# Side-chain replacements in a minibinder against an SRPBCC family protein

A loop phenylalanine marks the site on the target, an SRPBCC family protein, where several loops meet a helix bearing glycines, aliphatic side chains and glutamates. The structures and binding outcomes described here are computational estimates, and none has been measured.

Target sequence: MATASATIDIPASADKVWQLIGGFNSLPDWLPFIAQSELSEGGRVRSLRTADGAEVVERLRTFDDAAKTYSYSIVQAPFPATDYLATILVETQGDGARVTWSGRFAPQGVSEEEVVALFSGIYQGGLEALRANYPG

Starting binder sequence: RRRRRRRRRRRALRRRLEPNLRILERIERRARANPSGSSSQLRGLASFYRLLIRMYEDLERSER

Co-folded model of the target and the binder:
Amino acid sequence: MATASATIDIPASADKVWQLIGGFNSLPDWLPFIAQSELSEGGRVRSLRTADGAEVVERLRTFDDAAKTYSYSIVQAPFPATDYLATILVETQGDGARVTWSGRFAPQGVSEEEVVALFSGIYQGGLEALRANYPG
Amino acid sequence: RRRRRRRRRRRALRRRLEPNLRILERIERRARANPSGSSSQLRGLASFYRLLIRMYEDLERSER
């Protein structure tokens, strides 16, 4: 079982950041990796299309609006990992916010290094793109 | 001052990009060496690495 995590500080309140990223259908609004998202199963499943046209289906596992966190698993994806569970968390940090995106997963048919580097890159790059929405 | 901040950000993004480029090169070499024997896992990994690299390139470009 492998893990990856990224954290970033954003110069906006935790409430404002959560308004953008806390909805399970919100990924296309802030993550360039994802072009489209559609909810099904009462909002507990998101069907995603990546910027390259691949399909990824994910299931909401936990959601806590007051704590500004949710976790999700992968139902279907064309990449070589299993047992994926990831969490997004938004916390107050001074006058701004700290966002943590973390996950655990098992490599499937590839090295642990390759899978860890992939998800670490996604989390870090996605959070960098998120920060660009708050220029100051 | 703004130019120094942007240069530092570009360098940090480049540092994150370079290891991923090397990993993608290795994956693509393995796929070429065994085209009929390539698994869907290897092709899936490559496609997500290409997407990741494009995201970093776009972020770096926006800091120019």

The 64-residue binder has two helices. On its second, Leu45, Phe48 and Leu51 face the target region around Phe33, Thr50 and Pro80, while Tyr49, Leu52, Met55, Tyr56 and Leu59 follow the target helix from Glu114 to Ala129. Arginines on its first helix pair with target glutamates. Each trial modifies the incumbent, the best design so far, and is compared with it.

## Trial 1: p.Met55Phe

The replacement p.Met55Phe is predicted to diminish binding. In the binder's second helix, Met55 lies against target Pro32, Phe33 and Gly125. Phenylalanine keeps Pro32 and Gly125 but trades Phe33 for Gly126 and Ala129. A flexible thioether may fit this junction of loop and helix better than a rigid ring. The starting design remains the incumbent.

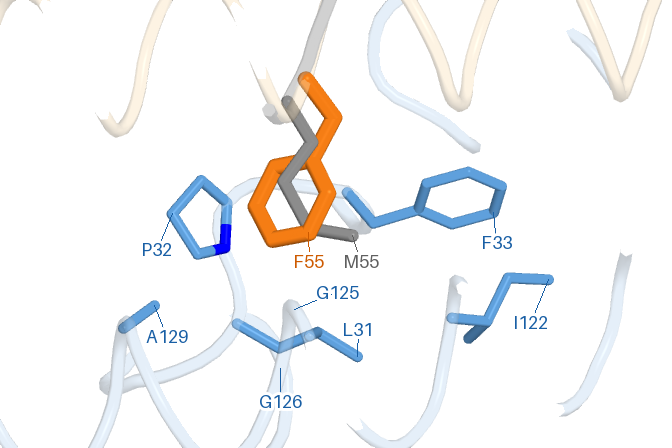
The p.Met55Phe replacement near target Pro32, Phe33, Gly125 and Ala129, with the old side chain gray, the new one orange and target residues blue. In every panel, a dashed line is a polar contact in that particular model; the discussion ignores those that don't recur across predictions.

## Trial 2: p.Arg30His/p.Phe48Leu

Together, p.Arg30His/p.Phe48Leu are expected to reduce affinity and are not kept. Binder Phe48 spans target Phe33, Thr50, Val56, Pro78, Phe79 and Leu118, whereas the smaller leucine reaches only Pro78, Phe79 and Leu118. In the first helix, histidine forfeits Arg30's salt bridge to target Glu114, although binder Arg26 takes up that partner. Poorer hydrophobic filling is a plausible cause, but neither replacement is isolated.

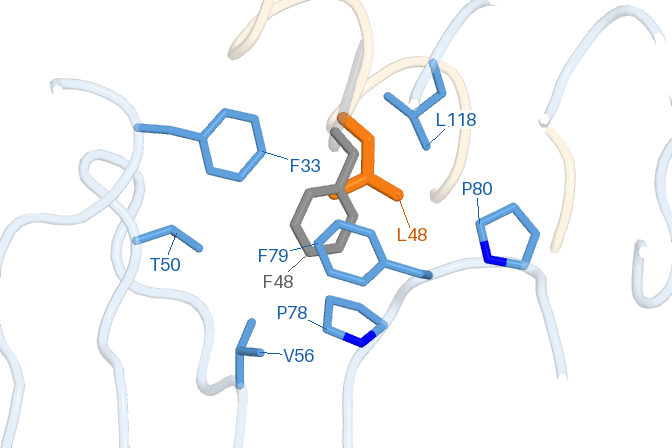
The p.Phe48Leu replacement among target Phe33, Thr50, Val56, Pro78, Phe79 and Leu118.

## Trial 3: p.Leu52Ala

A large loss of affinity is predicted for p.Leu52Ala, so the incumbent stands. Midway along the binding face, Leu52 rests on target Leu118, Gly121 and Ile122. The alanine variant cannot be placed reliably on the target, leaving its contacts unknown. A methyl group is probably too short to cover this nonpolar stretch of helix.

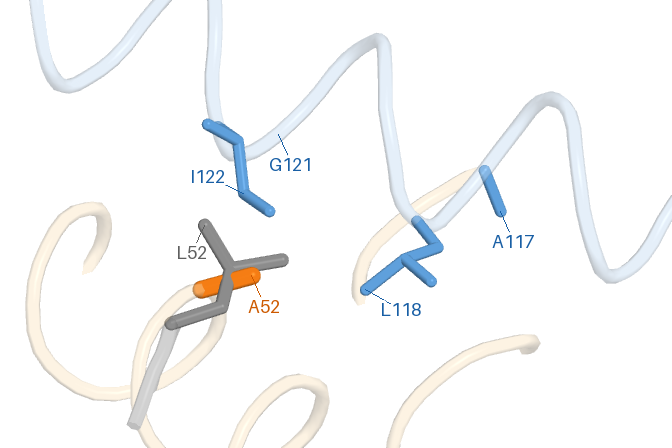
The p.Leu52Ala replacement beside target Leu118, Gly121 and Ile122.

## Trial 4: p.Arg16Leu/p.Leu45Met

The pair p.Arg16Leu/p.Leu45Met is predicted to diminish binding and is dropped. Leucine at binder position 16 still meets target Gln124 but cannot form arginine's salt bridge to Glu128. Met45 retains target Pro80, Val110 and Glu114 and adds Leu118. Elsewhere, binder Arg26 separates from target Glu113, and binder Phe48 from target Val56. Lost charge pairing may outweigh the added packing, though either replacement could be responsible.

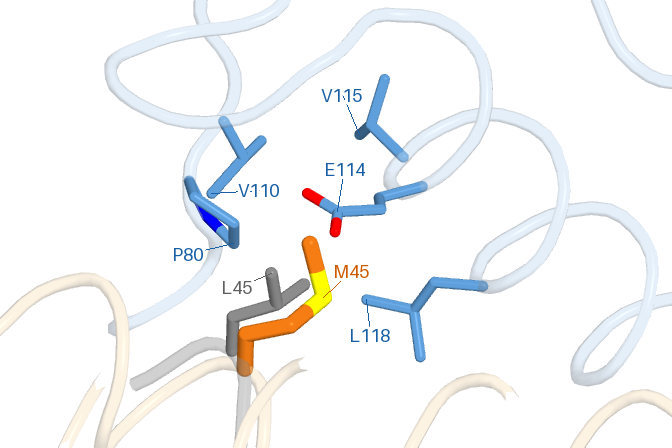
The p.Leu45Met replacement with target Pro80, Val110, Glu114 and Leu118.

## Trial 5: p.Leu59Gln

With p.Leu59Gln, predicted affinity is about the same, and the incumbent is retained. Near the end of the binder's second helix, Leu59 covers target Gly125, Glu128 and Ala129, which glutamine only grazes. Binder Ile23 gains contact with target Glu114 as binder Arg16 leaves target Gln124. Close hydrophobic packing at position 59 appears dispensable.

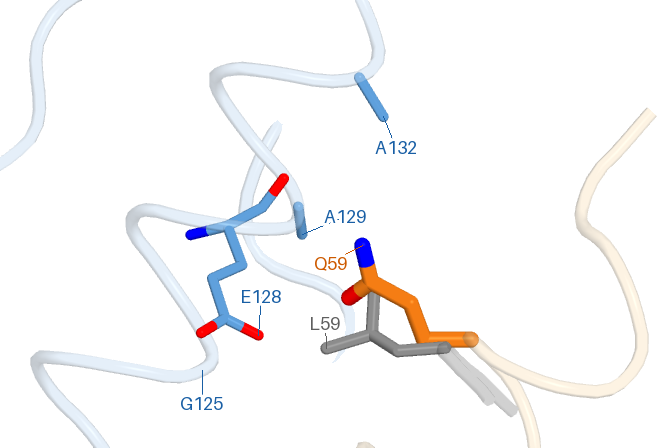
The p.Leu59Gln replacement near target Gly125, Glu128 and Ala129.

## Trial 6: p.Arg1Met/p.Gln41Gly

The combination p.Arg1Met/p.Gln41Gly is expected to enhance affinity and becomes the incumbent. Neither residue at the binder's N terminus engages the target steadily. In the second helix, Gln41 leans on target Pro80, which glycine hardly reaches. Binder Leu45 also loses target Glu114, and binder Arg54 loses its salt bridge to target Asp52. These contacts do not explain the gain, and neither replacement can be credited alone.

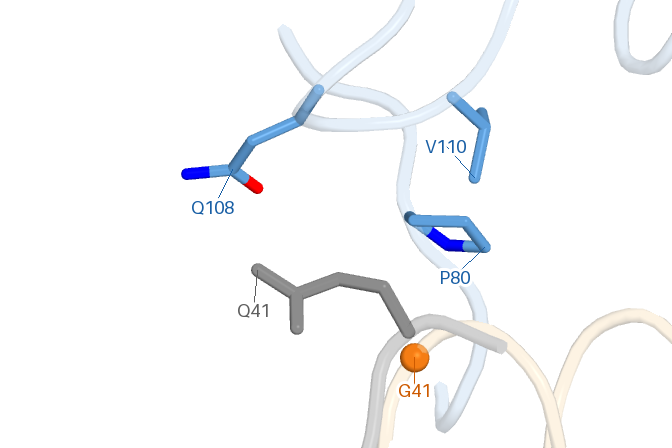
The p.Gln41Gly replacement near target Pro80, Gln108 and Val110.

## Trial 7: p.Arg5Glu

Predicted binding is essentially unchanged by p.Arg5Glu, which is not carried forward. Position 5 lies early in the binder's first helix, where neither arginine nor glutamate makes a lasting target contact. Distance from the interface probably explains why even a charge reversal is tolerated.

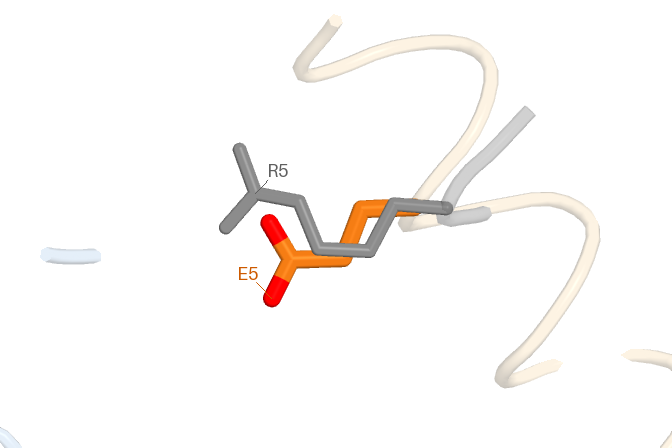
The p.Arg5Glu replacement, with no target residue close enough to be drawn.

## Trial 8: p.Leu13Ile/p.Tyr49Trp

The pair p.Leu13Ile/p.Tyr49Trp is expected to reduce affinity sharply and is discarded. Binder Tyr49 hydrogen-bonds to the backbone of target Glu114 and Leu118. Tryptophan preserves the packing against Ala117 and Leu118 but lacks these bonds, and binder Leu52 loses target Leu118 and Ile122. Ile13 gives up only a glancing contact with target Glu128. The bulkier ring, with no hydroxyl, is the likelier cause, although it is not tested alone.

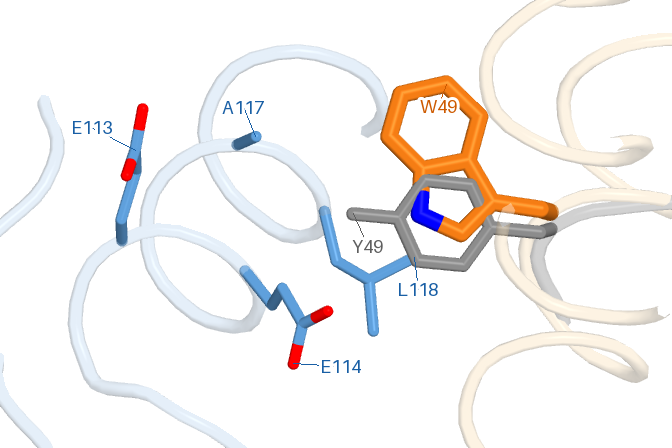
The p.Tyr49Trp replacement against target Glu114, Ala117 and Leu118.

## Trial 9: p.Arg16Tyr/p.Tyr49Asp

Binding is predicted to fall greatly with p.Arg16Tyr/p.Tyr49Asp, and the incumbent stays. Beforehand, binder Arg16 touches target Gln124 and binder Tyr49 bonds to the target backbone. Afterward, no dependable bound arrangement emerges. Aspartate lacks tyrosine's reach and would bring negative charge near target Glu113 and Glu114, but Tyr16 may also contribute.

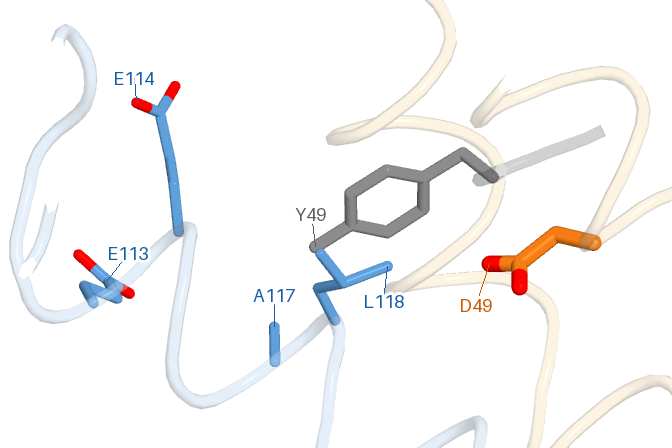
The p.Tyr49Asp replacement with target Glu113, Glu114, Ala117 and Leu118.

## Trial 10: p.Arg9Gln/p.Met55Leu

The replacements p.Arg9Gln/p.Met55Leu are predicted to diminish binding and are not adopted. Gln9 removes a positive binder charge near target Arg131, which should ease repulsion. Leu55 keeps methionine's contacts with target Pro32 and Gly125 and adds Phe33, while binder Phe48 loses Phe33. Branching at position 55 might disturb packing around that ring, but the two effects cannot be separated.

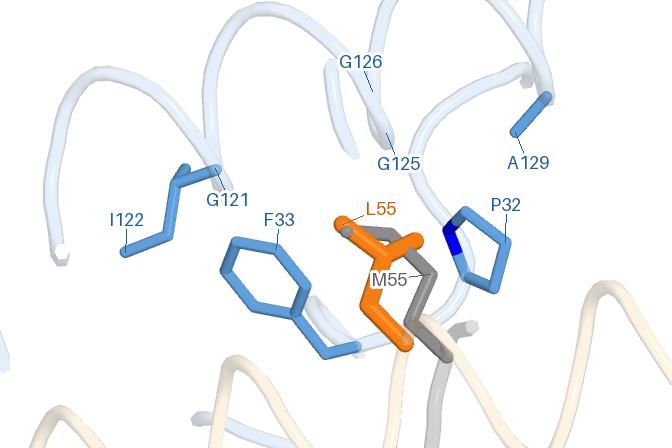
The p.Met55Leu replacement beside target Pro32, Phe33 and Gly125.

## Trial 11: p.Leu51Val/p.Leu59Phe

Little change in affinity is expected from p.Leu51Val/p.Leu59Phe, so the incumbent holds. At binder position 51, the shorter valine retains target Phe33, Thr50 and Asp52 but loses Ala51. Phe59 keeps target Glu128 and Ala129 and exchanges Gly125 for Ala132. Both positions seem to allow some variation in shape, unless opposing effects cancel.

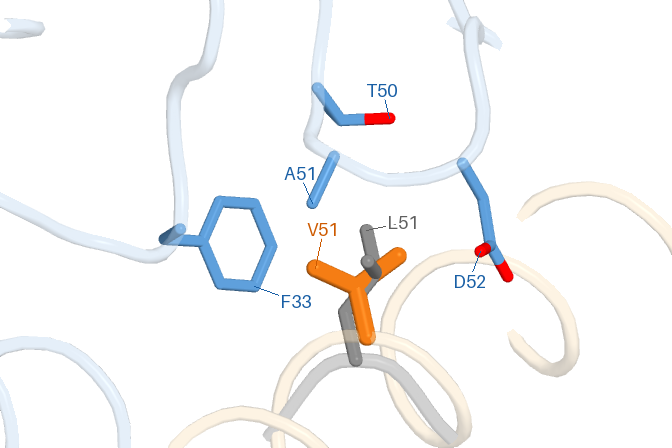
The p.Leu51Val replacement with target Phe33, Thr50, Ala51 and Asp52.

## Trial 12: p.Leu45Tyr/p.Leu51Tyr

The double replacement p.Leu45Tyr/p.Leu51Tyr is predicted to diminish binding severely and is set aside. In the incumbent, Leu45 meets target Pro80 and Val110, and Leu51 meets target Phe33 and the stretch from Thr50 to Asp52. The variant's position on the target is too uncertain to assign contacts. One or both tyrosines may be too large for spaces that accommodate leucine.

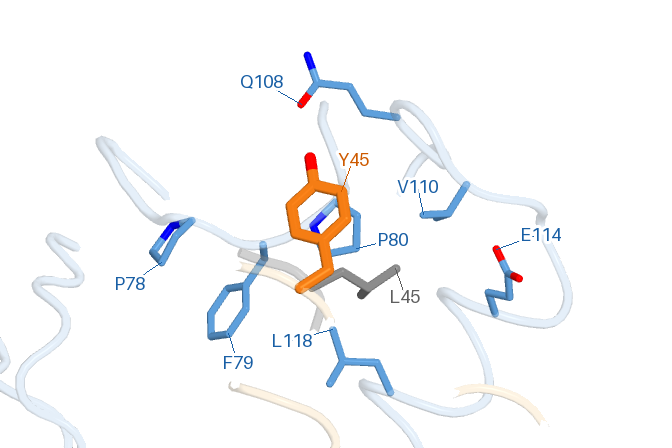
The p.Leu45Tyr replacement among target Phe79, Pro80, Val110 and Leu118.

## Trial 13: p.Arg16Met/p.Leu51Ile

The pair p.Arg16Met/p.Leu51Ile leaves predicted affinity roughly level and is not kept. Binder Met16 lies against target Gln124 as arginine does, suggesting that a long, flexible chain can serve without a charge. Ile51 retains target Phe33, Thr50 and Asp52 while losing Ala51, and binder Arg54 regains its salt bridge to Asp52.

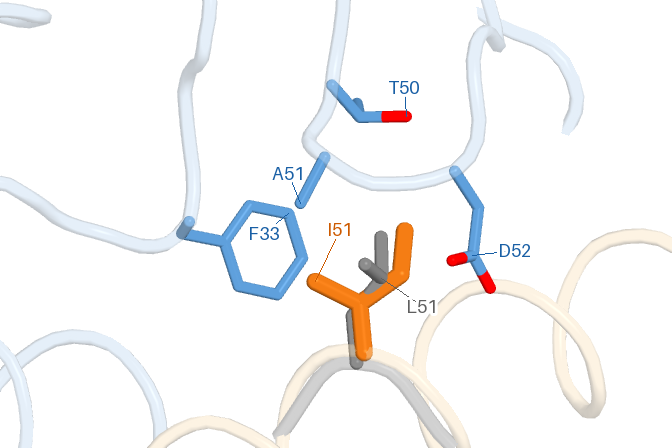
The p.Leu51Ile replacement beside target Phe33, Thr50, Ala51 and Asp52.

## Trial 14: p.Met55Phe

Applied to the incumbent carrying Met1 and Gly41, p.Met55Phe is again expected to reduce affinity. The ring adds target Phe33 and Ala129 to methionine's contacts with Pro32 and Gly125, but neighboring binder Leu59 loses target Gly125 and Glu128. Because Phe33 is contacted this time, awkward bulk explains both phenylalanine results better than loss of that contact does.

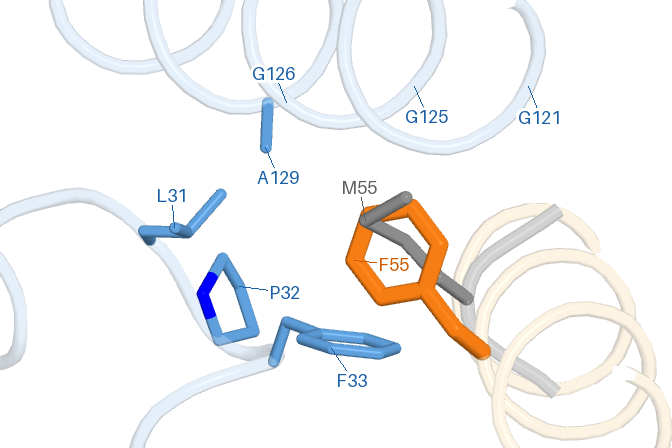
The p.Met55Phe replacement with target Pro32, Phe33, Gly125 and Ala129.

## Trial 15: p.Arg16Phe

Weaker binding is predicted for p.Arg16Phe, and the incumbent remains. This first-helix side chain shifts from target Gln124 to Gly121. Added contacts, from binder Leu45 to target Glu114 and Leu118 and from binder Met55 to target Phe33, do not compensate. A rigid ring may follow the polar surface around Gln124 less well than a flexible chain.

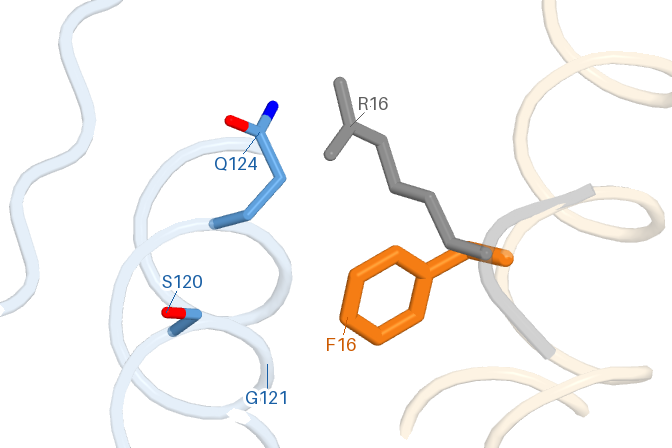
The p.Arg16Phe replacement near target Ser120, Gly121 and Gln124.

## Trial 16: p.Leu42Lys

The replacement p.Leu42Lys is expected to be about neutral for affinity and is not retained. Early in the binder's second helix, Leu42 brushes target Val110, whereas lysine finds no stable partner. Binder Arg16 and Asn20 gain hydrogen bonds to target Gln124, while binder Leu45 loses Val110. Position 42 appears peripheral enough to accept a charge.

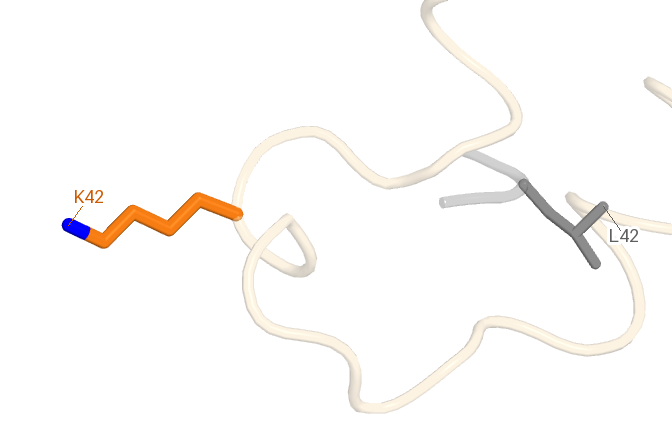
The p.Leu42Lys replacement, with the old binder laid onto the new pose and no target residue near enough to be drawn.

## Trial 17: p.Asn20Leu

The replacement p.Asn20Leu is predicted to boost binding and is carried forward. On the binder's first helix, Asn20 only skims target Ala117, while leucine settles against it. Binder Tyr49 gives up Ala117, and binder Met55 gains target Phe33. The benefit plausibly comes from covering alanine's methyl group with a nonpolar side chain in place of an amide.

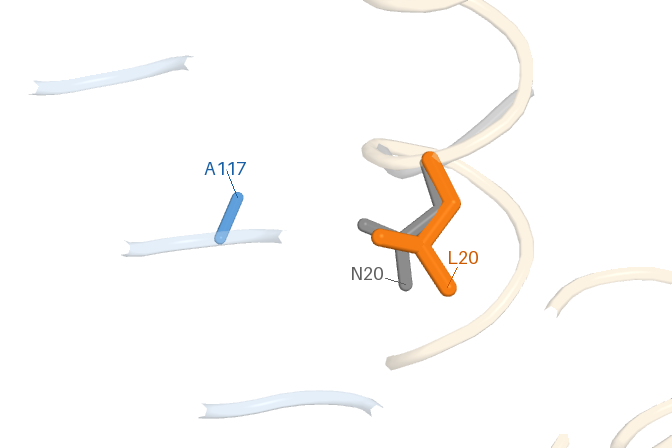
The p.Asn20Leu replacement beside target Ala117.

## The design carrying p.Arg1Met/p.Asn20Leu/p.Gln41Gly

The best design overall combines the replacements from trials 6 and 17. It is predicted to bind far better than the starting design, and its interface is modelled with confidence.

Final binder sequence: MRRRRRRRRRRALRRRLEPLLRILERIERRARANPSGSSSGLRGLASFYRLLIRMYEDLERSER

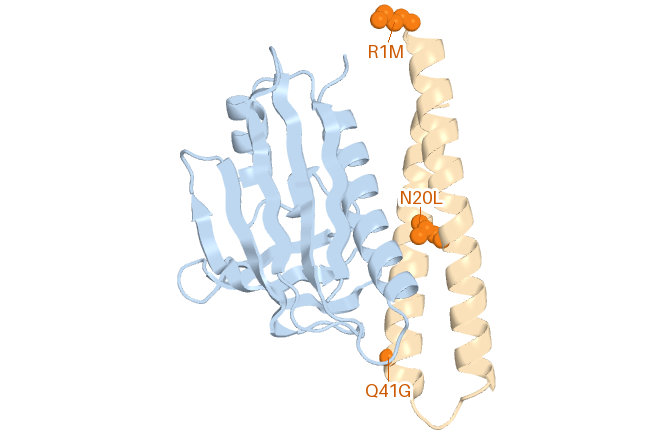
The whole final complex, with the target pale blue, the binder pale orange and p.Arg1Met/p.Asn20Leu/p.Gln41Gly as orange spheres.

## What this target wants from a binder

The predictions favor a closely fitted hydrophobic helix face built on binder Phe48, Tyr49, Leu52 and Met55. Single replacements support leucine over alanine at 52, against target Leu118 and Ile122, and flexible methionine over phenylalanine at 55. Paired replacements suggest an aromatic ring at 48, between target Phe33 and Phe79, and a tyrosine at 49 that bonds to the target backbone. Binder Tyr56 makes similar bonds at target Gly121 and Gly125 but is never varied.

Around this core, the predictions favor leucine at binder positions 20 and 45, a modest aliphatic residue at 51 and a long, flexible chain at 16. The best design also keeps Arg26 and Arg30 opposite target Glu113 and Glu114, and carries Gly41 with Met1, whose joint benefit is unexplained. Binder positions 5, 42 and 59 tolerate the changes tried.

The predictions argue against alanine at 52 and phenylalanine at 16 or 55. On the less direct evidence of paired replacements, they also disfavor shrinking Phe48, exchanging Tyr49 for tryptophan or aspartate, and placing tyrosines at both 45 and 51.